Client: What is the starting design, and how does it sit on its target?

Consultant: It is a 64-residue minibinder against a CHAT domain-containing protein from Actinomycetes. Every structure and every effect on binding discussed here is a computed prediction, with no measurement behind it.

The target: MARWKRPAIWAMESKWSPSVRDVRSVTPVLNALQAAGAARYAHVVINSPEDFDKQLKRLGQKQHEDFTIGYIAMHGSPGKVYTGRKSIDLVSTGQKLPSGALKKKVLHFGSCSVLTDEDQQQELLKALGAKAITGFTKDVDWMECLAFELLLFSALSYYQRSSYAETYIRKHHGEFAERLGFVMVR

The starting binder: SKRRKRLVAIAAAAQLFEAMMDMDDGPDDDQVDFLFKLIQKFVDDVLARDDDDDDDDRDDDDDD

Predicted structure:
């Protein structure tokens, strides 16, 4: 009986605009990673702060231990993510989690602004209790972030240590990472 | 096989590239050139992983 040994991505996505014609989604990145055999995924739509809290808590459950990567595909601002017009304070969210729930997870924020306050980065890591958090410190284009995230998740799903994944990204994709202001906080 | 995995990786990267060329979100010419180079890097990264033959130890060594 074969067991799947590669990590899986827990993707939590909000609508990118109120327009019904806006079909943007992160699922093409997830589909590419899965088709390449790099990672499996689960994808949930976040429609409220309550949805966010619920799905982040579910990510931390023992039955989801193979989901070692959390992909927060939502608009953000320093220390916050959004679903529609409703904000979610990430420090407050972390304080609601069971102790150690996310200690083996890498959380990637697919929004431009969540980690732009360098002084807050360690506070966010501590509050969420994650192994590492990643994101972008510069104002970046949605398509360029999605392209970089393909490379990032390929590395995160390959290297069990998050520091090795960052080293790979800096060595092989460093100019792209620097242009986007990519950071890994651990 | 490694060749089959390469062809699957190329097909997956092409799917991503096509989605990125959506008219509302389409990149400019410099961004198109960059995306082609990134797709090449993605394929190279995927193929490098297929050479890893030591998968029994990976789940146990993830301590930062």
């Amino acid at each position: 009986m074969a067991r799947w040994k590669r990590p899986a991505i827990w993707a939590m996505e909000s609508k990118w605009s109120p327009s019904v014609r806006d079909v943007r989604s992160v699922t093409p990145v997830l589909n590419a990673l899965q088709a390449a055999g790099a990672a499996r995924y689960a994808h949930v739509v976040i429609n409220s702060p309550e949805d966010f809290d619920k799905q982040l808590k579910r990510l931390g459950q023992k039955q989801h231990e193979d989901f070692t990567i959390g992909y927060i595909a939502m608009h953000g601002s320093p220390g916050k993510v959004y679903t529609g017009r409703k904000s979610i304070d990430l420090v407050s969210t972390g304080q609601k989690l069971p102790s150690g729930a996310l200690k083996k997870k890498v959380l990637h924020f697919g929004s431009c602004s969540v980690l732009t306050d360098e002084d807050q980065q360690q506070e966010l890591l501590k509050a969420l209790g994650a192994k590492a958090i990643t994101g972008f410190t510069k104002d970046v284009d949605w398509m360029e972030c999605l392209a970089f995230e393909l490379l990032l998740f390929s590395a995160l799903s390959y290297y069990q240590r998050s520091s090795y994944a960052e080293t790979y990204i800096r060595k092989h994709h460093g100019e792209f990472a620097e242009r986007l202001g990519f950071v890994m906080v651990r | 096989s490694k060749r089959r995995k390469r062809l699957v990786a190329i097909a997956a990267a092409a799917q991503l590239f096509e989605a990125m060329m959506d008219m509302d979100d389409g990149p400019d010419d410099d961004q198109v050139d960059f995306l082609f180079k990134l797709i090449q890097k993605f394929v190279d990264d995927v193929l490098a992983r297929d050479d890893d033959d030591d998968d029994d130890d990976r789940d146990d060594d993830d301590d930062d």

The binder rests on the target through two helices. From the first, Ala12, Leu16 and Ala19 cover the target's Ala32, Val29 and Pro28, while Met20 reaches its Met143. From the second, Phe42 settles among the target's Leu33, Ala36, Leu150 and Ser154, and Asp45 hydrogen-bonds to its Tyr168 and His173. An aspartate-rich tail follows. This design is the first incumbent, the running best on which each mutant is built and against which it is judged.

Client: What does changing the binder's Phe34 to Tyr do?

Consultant: It is computed to be strongly unfavorable. Phe34, in the second helix, lies against the target's Phe176. Tyrosine adds only a hydroxyl, yet the mutant cannot be placed reliably on the target, so there are no new contacts to explain the loss. The incumbent stays.

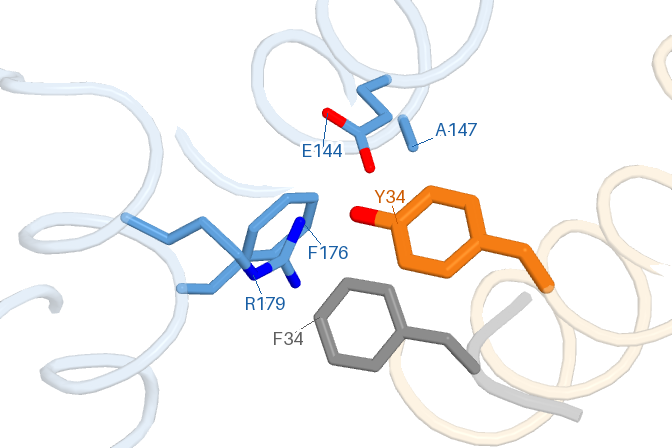
Phe34 to Tyr near the target's Glu144 and Phe176, with the old side chain gray, the new one orange and target residues blue. Throughout, dashed lines are the polar contacts of just the one model drawn; the description keeps to bonds found in a majority of the models.

Client: And Met20 to Val with Asp60 to Phe?

Consultant: The pair is computed to be neutral and is not kept. The shorter valine holds on to the target's Met143 but gives up Leu146 and Ala147, while Phe60, in the tail, leans on the target's Gln160. The binder also shifts, bringing its Gln15 against the target's Pro28 and Ala32, so gains may offset losses.

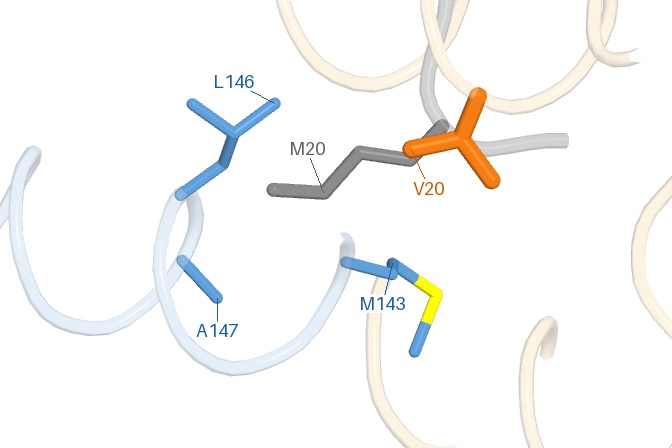
Met20 to Val beside the target's Met143, Leu146 and Ala147.

Client: How about Arg58 to Ala plus Asp63 to Asn?

Consultant: No real change is computed, and the incumbent stands. Both sit in the tail, where Arg58 has no lasting contact and Asp63 only grazes the target's Arg161. Neither replacement engages the target.

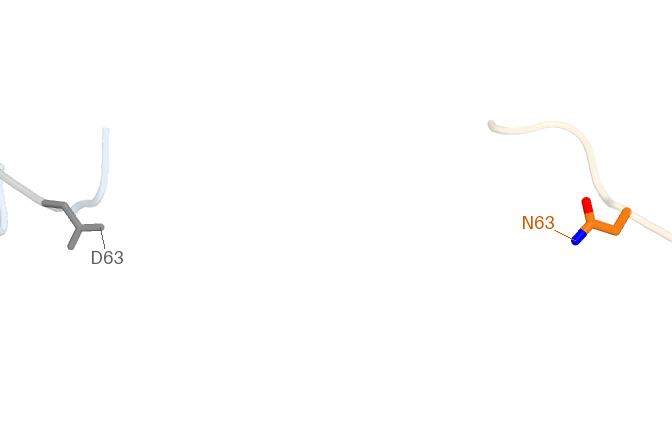
Asp63 to Asn, with the old binder overlaid on the new pose and no target residue close enough to draw.

Client: What if Leu16 to Tyr accompanies Phe34 to Tyr?

Consultant: That combination is computed to be unfavorable and is dropped. Leu16 normally fits against the target's Val29, Leu146 and Leu150, and the mutant has no dependable pose. A large, polar-tipped ring may suit that greasy patch poorly, but Tyr34 alone already harms this design, so Tyr16 cannot be singled out.

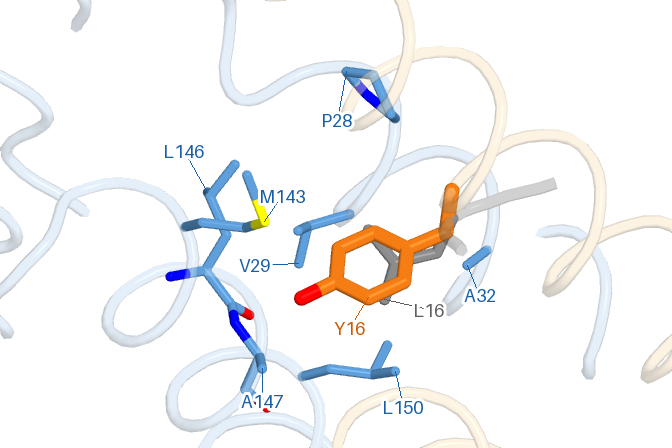
Leu16 to Tyr near the target's Val29, Leu146 and Leu150.

Client: And Ala19 to Gly together with Phe42 to Ser?

Consultant: This mutant is computed to be strongly unfavorable, with no well-defined binding position, and is set aside. Glycine removes the methyl touching the target's Pro28 and tends to loosen helices. Serine removes the ring that fills the space by the target's Leu33 and Leu150. Either could be responsible.

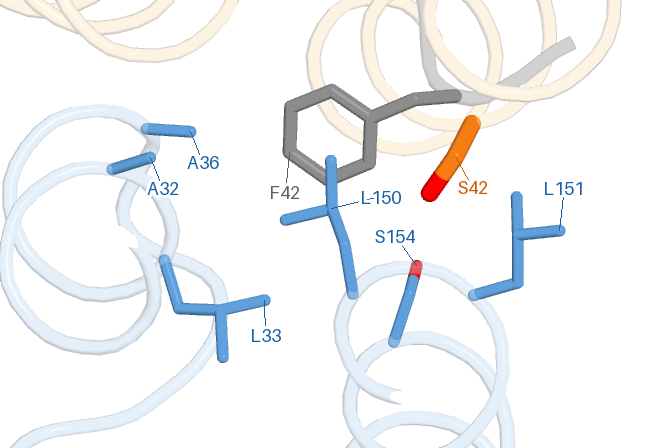
Phe42 to Ser among the target's Leu33, Ala36, Leu150 and Ser154.

Client: What happens with Arg49 to Phe and Asp60 to Ser?

Consultant: Together they are computed to be favorable, and the mutant becomes the incumbent. Arg49, in the second helix, hydrogen-bonds to the target's Ser154 and rests on its Tyr158. Phenylalanine forfeits the hydrogen bonds but nestles against Ser154, Ala155, Tyr158, Tyr159 and Tyr168, a tyrosine-rich surface that plausibly suits a ring. Ser60 merely brushes the target's Gln160, as the aspartate does. That points toward Phe49, although the substitutions are not separated.

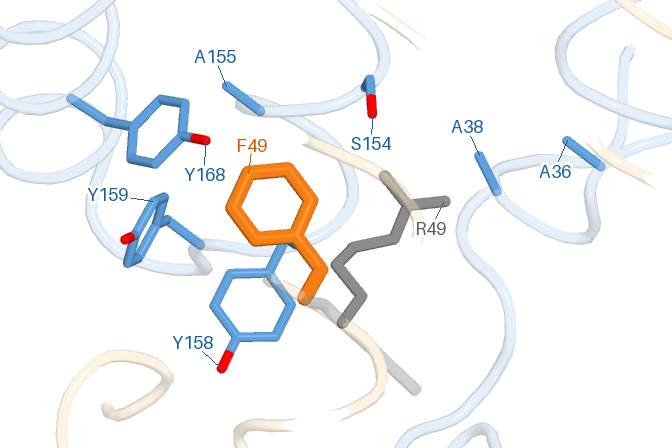
Arg49 to Phe by the target's Ser154, Tyr158, Tyr159 and Tyr168.

Client: Does Asp64 to Gln matter?

Consultant: It is computed to be neutral and is not adopted. The binder's terminal residue goes from having no stable contact to skimming the target's Lys104, probably too lightly to count.

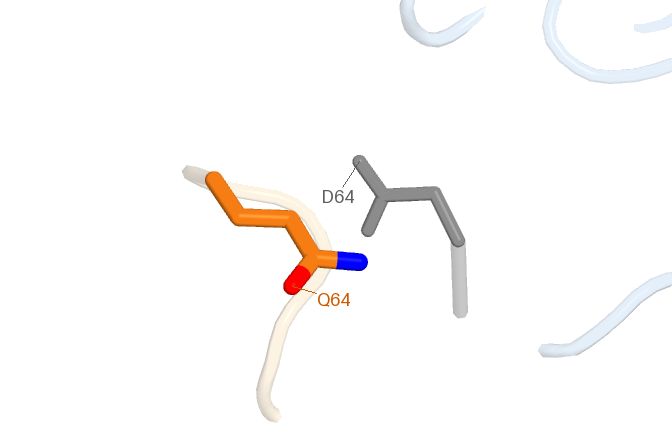
Asp64 to Gln, with the old binder superimposed on the new pose and no target residue within drawing range.

Client: What about Phe34 to Tyr on the current incumbent?

Consultant: Here it is computed to be favorable, and it is carried forward. The ring stays against the target's Glu144 and Phe176, trades Ala147 for Arg179, and gains a hydrogen bond to the Glu144 backbone. The same substitution badly hurts the starting design, so context matters. Perhaps Phe49 and Ser60 steady the binder enough for the hydroxyl to find a partner.

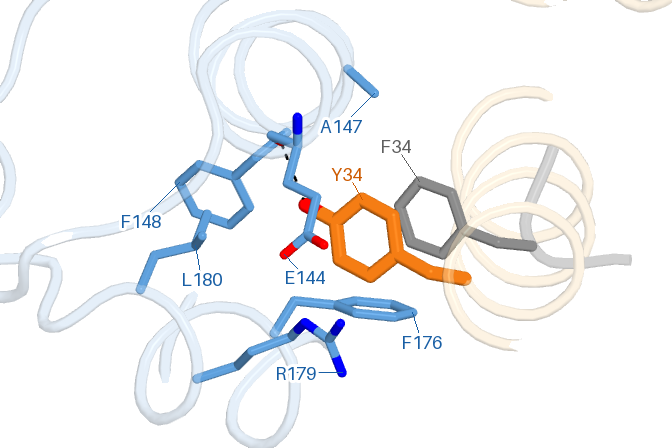
Phe34 to Tyr amid the target's Glu144, Phe176 and Arg179.

Client: And Met23 to Phe?

Consultant: The result is computed to be strongly unfavorable, so methionine stays. Met23, in the first helix, touches the target's Arg24, Trp142 and Met143, whereas phenylalanine keeps no consistent contact. The hydrogen bond from the binder's Tyr34 disappears too. A flexible chain can presumably follow this surface where a rigid ring cannot.

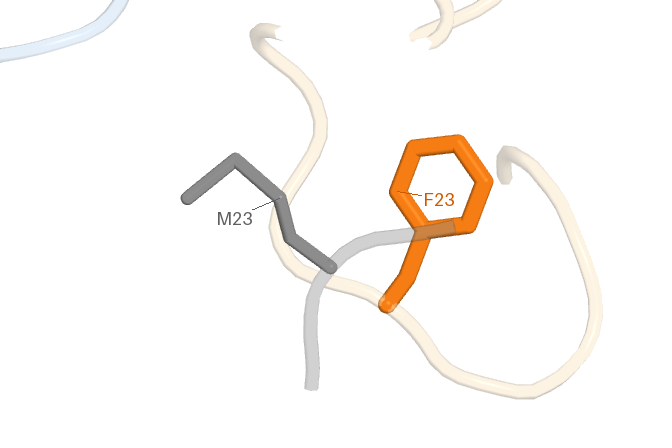
Met23 to Phe, with the old binder laid over the new pose and no target residue near enough to show.

Client: How does Phe49 to Met fare?

Consultant: It is computed to be strongly unfavorable, and Phe49 remains. The ring's broad contact with the target's Tyr158, Tyr159 and Tyr168 gives way to a complex with no trustworthy pose. Being hydrophobic seems insufficient here, since methionine offers neither phenylalanine's flat face nor arginine's hydrogen bonds.

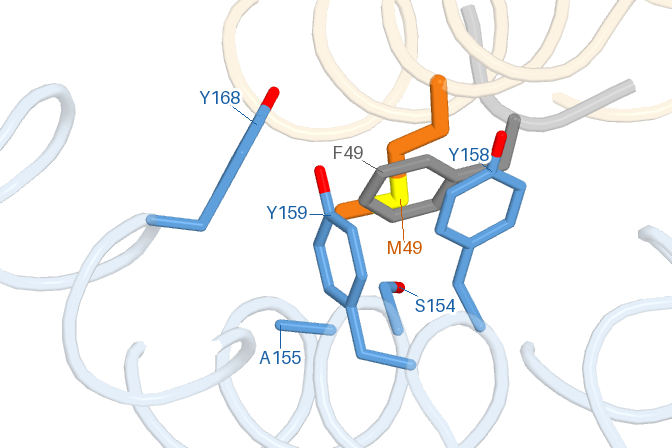
Phe49 to Met facing the target's Tyr158, Tyr159 and Tyr168.

Client: What about Val8 to Ala?

Consultant: That is computed to make little difference, and valine is retained. Val8, early in the first helix, only just reaches the target's Ala35 and Ala36. Alanine falls short of them, apparently at no cost.

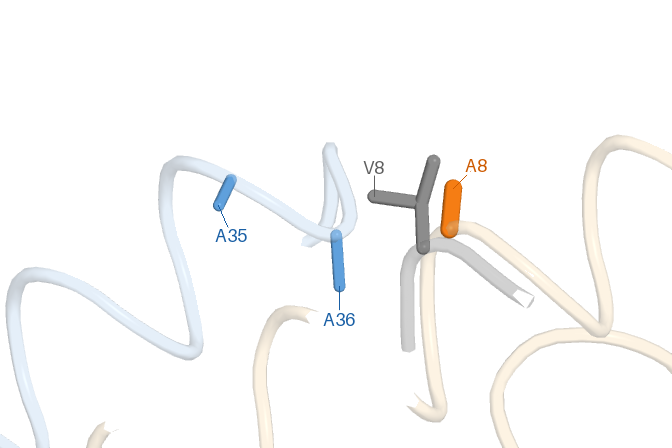
Val8 to Ala next to the target's Ala35 and Ala36.

Client: And Leu38 to Glu combined with Asp64 to Gln?

Consultant: The pair is computed to be favorable, giving a new incumbent. Leu38 lies on the target's Ala147, Phe148, Leu150 and Leu151, while glutamate lies against its Phe176 instead. The binder's Leu35 now meets the target's Met143 and Glu144, and its Ile39 meets Ala147, though its Gln31 and Tyr34 lose their hydrogen bonds to Glu144.

Gln64 makes no lasting contact and was neutral alone on an earlier incumbent, so Glu38 is the likelier cause. A charge replacing leucine on a greasy surface is a surprising gain, and the resettling of its neighbors may matter more than the glutamate itself.

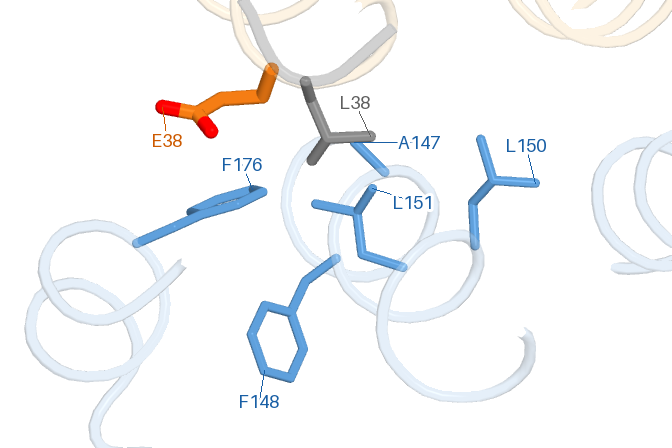
Leu38 to Glu near the target's Ala147, Leu150, Leu151 and Phe176.

Client: What does Asp52 to Leu do?

Consultant: Its effect is computed to be negligible, and it is left out. Asp52, just past the second helix, touches and hydrogen-bonds to the target's Tyr158. Leucine does both as well, bonding through its backbone, so little changes.

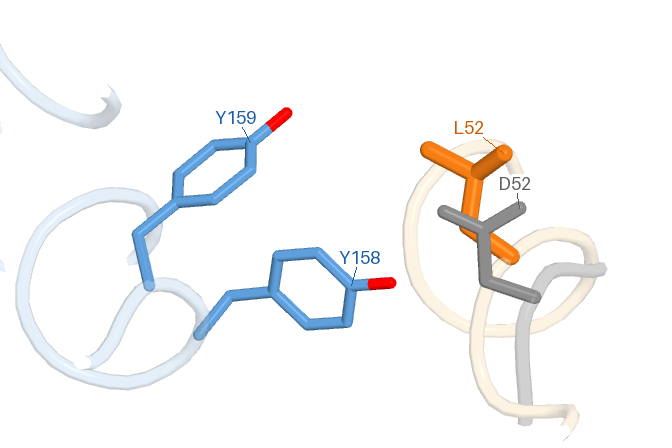
Asp52 to Leu beside the target's Tyr158 and Tyr159.

Client: And Pro27 to Met?

Consultant: This substitution is computed to be favorable and joins the incumbent. In the loop between the helices, both residues contact the target's Met143, and with methionine there the binder's Met23 also reaches the target's Val23. A longer side chain or a freer backbone may let this end settle more snugly.

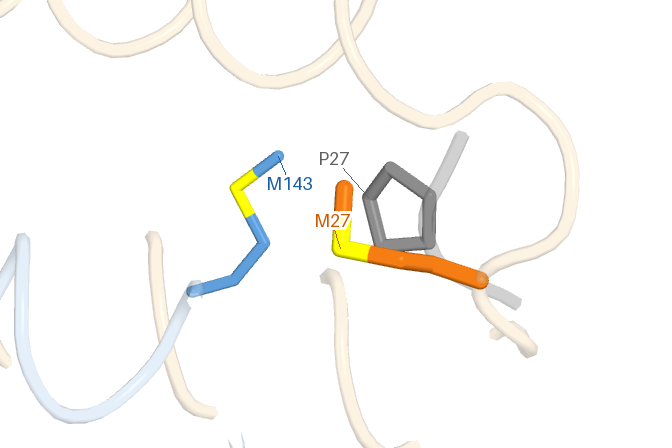
Pro27 to Met against the target's Met143.

Client: How about Asp25 to Pro with Asp57 to Leu?

Consultant: They are computed to be neutral, so neither is kept. These loop and tail positions have no sustained contact before or after. The binder's Met20 picks up the target's Ala147, without evident benefit.

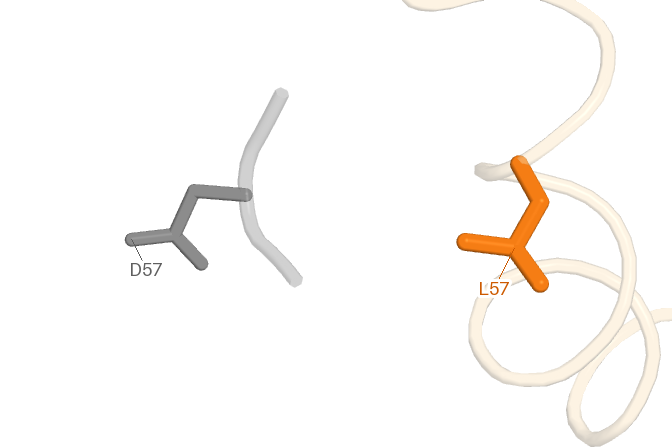
Asp57 to Leu, with the old binder overlaid on the new pose and no target residue in range.

Client: What of Phe42 to Asn and Asp56 to Asn?

Consultant: This pairing is computed to be strongly unfavorable, leaving the pose uncertain and the incumbent in place. Asp56 has no regular partner on the target, so suspicion falls on losing the ring between the target's Leu33, Ala36 and Leu150. As with serine, a small polar residue probably leaves that hollow unfilled, though neither substitution is seen alone.

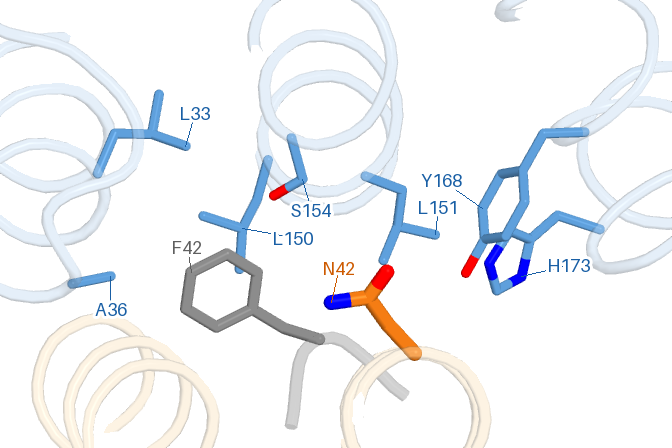
Phe42 to Asn among the target's Leu33, Ala36, Leu150 and Ser154.

Client: And Met20 to Phe?

Consultant: It is computed to be unfavorable and is not taken up. The ring extends the contact from the target's Met143 to Leu146 and Ala147, but the binder's Met23 loses its own hold on Met143. Extra bulk may displace a useful neighbor, which would fit the smaller valine being tolerated in an earlier pair.

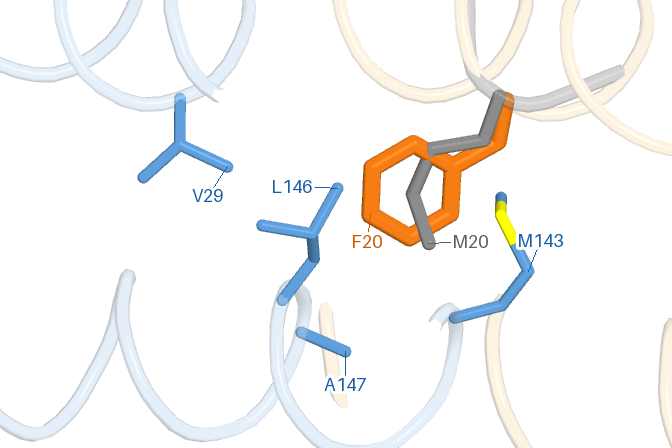
Met20 to Phe by the target's Met143, Leu146 and Ala147.

Client: What about Asp53 to Arg?

Consultant: No appreciable change is computed, and the incumbent holds. Asp53, in the tail, stays clear of the target, while arginine lies along the target's Tyr158 and hydrogen-bonds to its backbone. Meanwhile the binder's Phe42 loses touch with the target's Leu33, possibly canceling the gain.

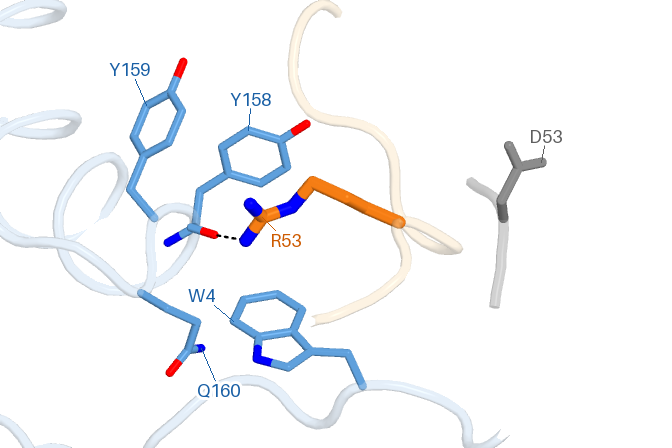
Asp53 to Arg near the target's Tyr158, Tyr159 and Gln160, with the old binder laid over the new pose.

Client: Which design comes out best overall?

Consultant: The incumbent carrying Pro27 to Met, Phe34 to Tyr, Leu38 to Glu, Arg49 to Phe, Asp60 to Ser and Asp64 to Gln. It is computed to be far more favorable than the start, with a confidently modelled interface.

Its sequence: SKRRKRLVAIAAAAQLFEAMMDMDDGMDDDQVDYLFKEIQKFVDDVLAFDDDDDDDDRDSDDDQ

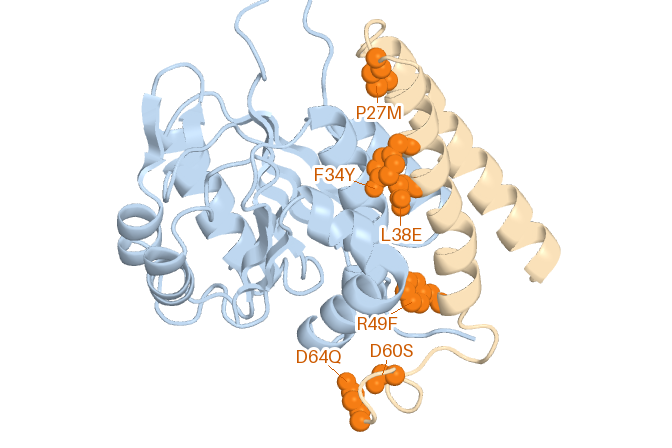
The whole final complex, with the target pale blue, the binder pale orange and side chains that differ from the start as orange spheres.

Client: So what does this target want from a binder?

Consultant: The predictions favor an aromatic ring at binder position 49, against the target's Tyr158, Tyr159 and Tyr168, and apparently another at 42, by its Leu33 and Leu150. Between them, the binder's Asp45 supplies hydrogen bonds to the target's Tyr168 and His173. Around the target's Met143 they favor flexible hydrophobic chains, with methionine at binder positions 20, 23 and 27. The binder's Ala12, Leu16 and Ala19 cover the target's Pro28 to Ala32 stretch. Its Tyr34 and Glu38 meet the target's Phe176, but tyrosine depends on the surrounding design, and glutamate is favored only within a pair.

The predictions argue against phenylalanine at 20 or 23, methionine at 49 and, less directly, small polar residues at 42. Substitutions confined to the tail make little computed difference, even when they add contacts.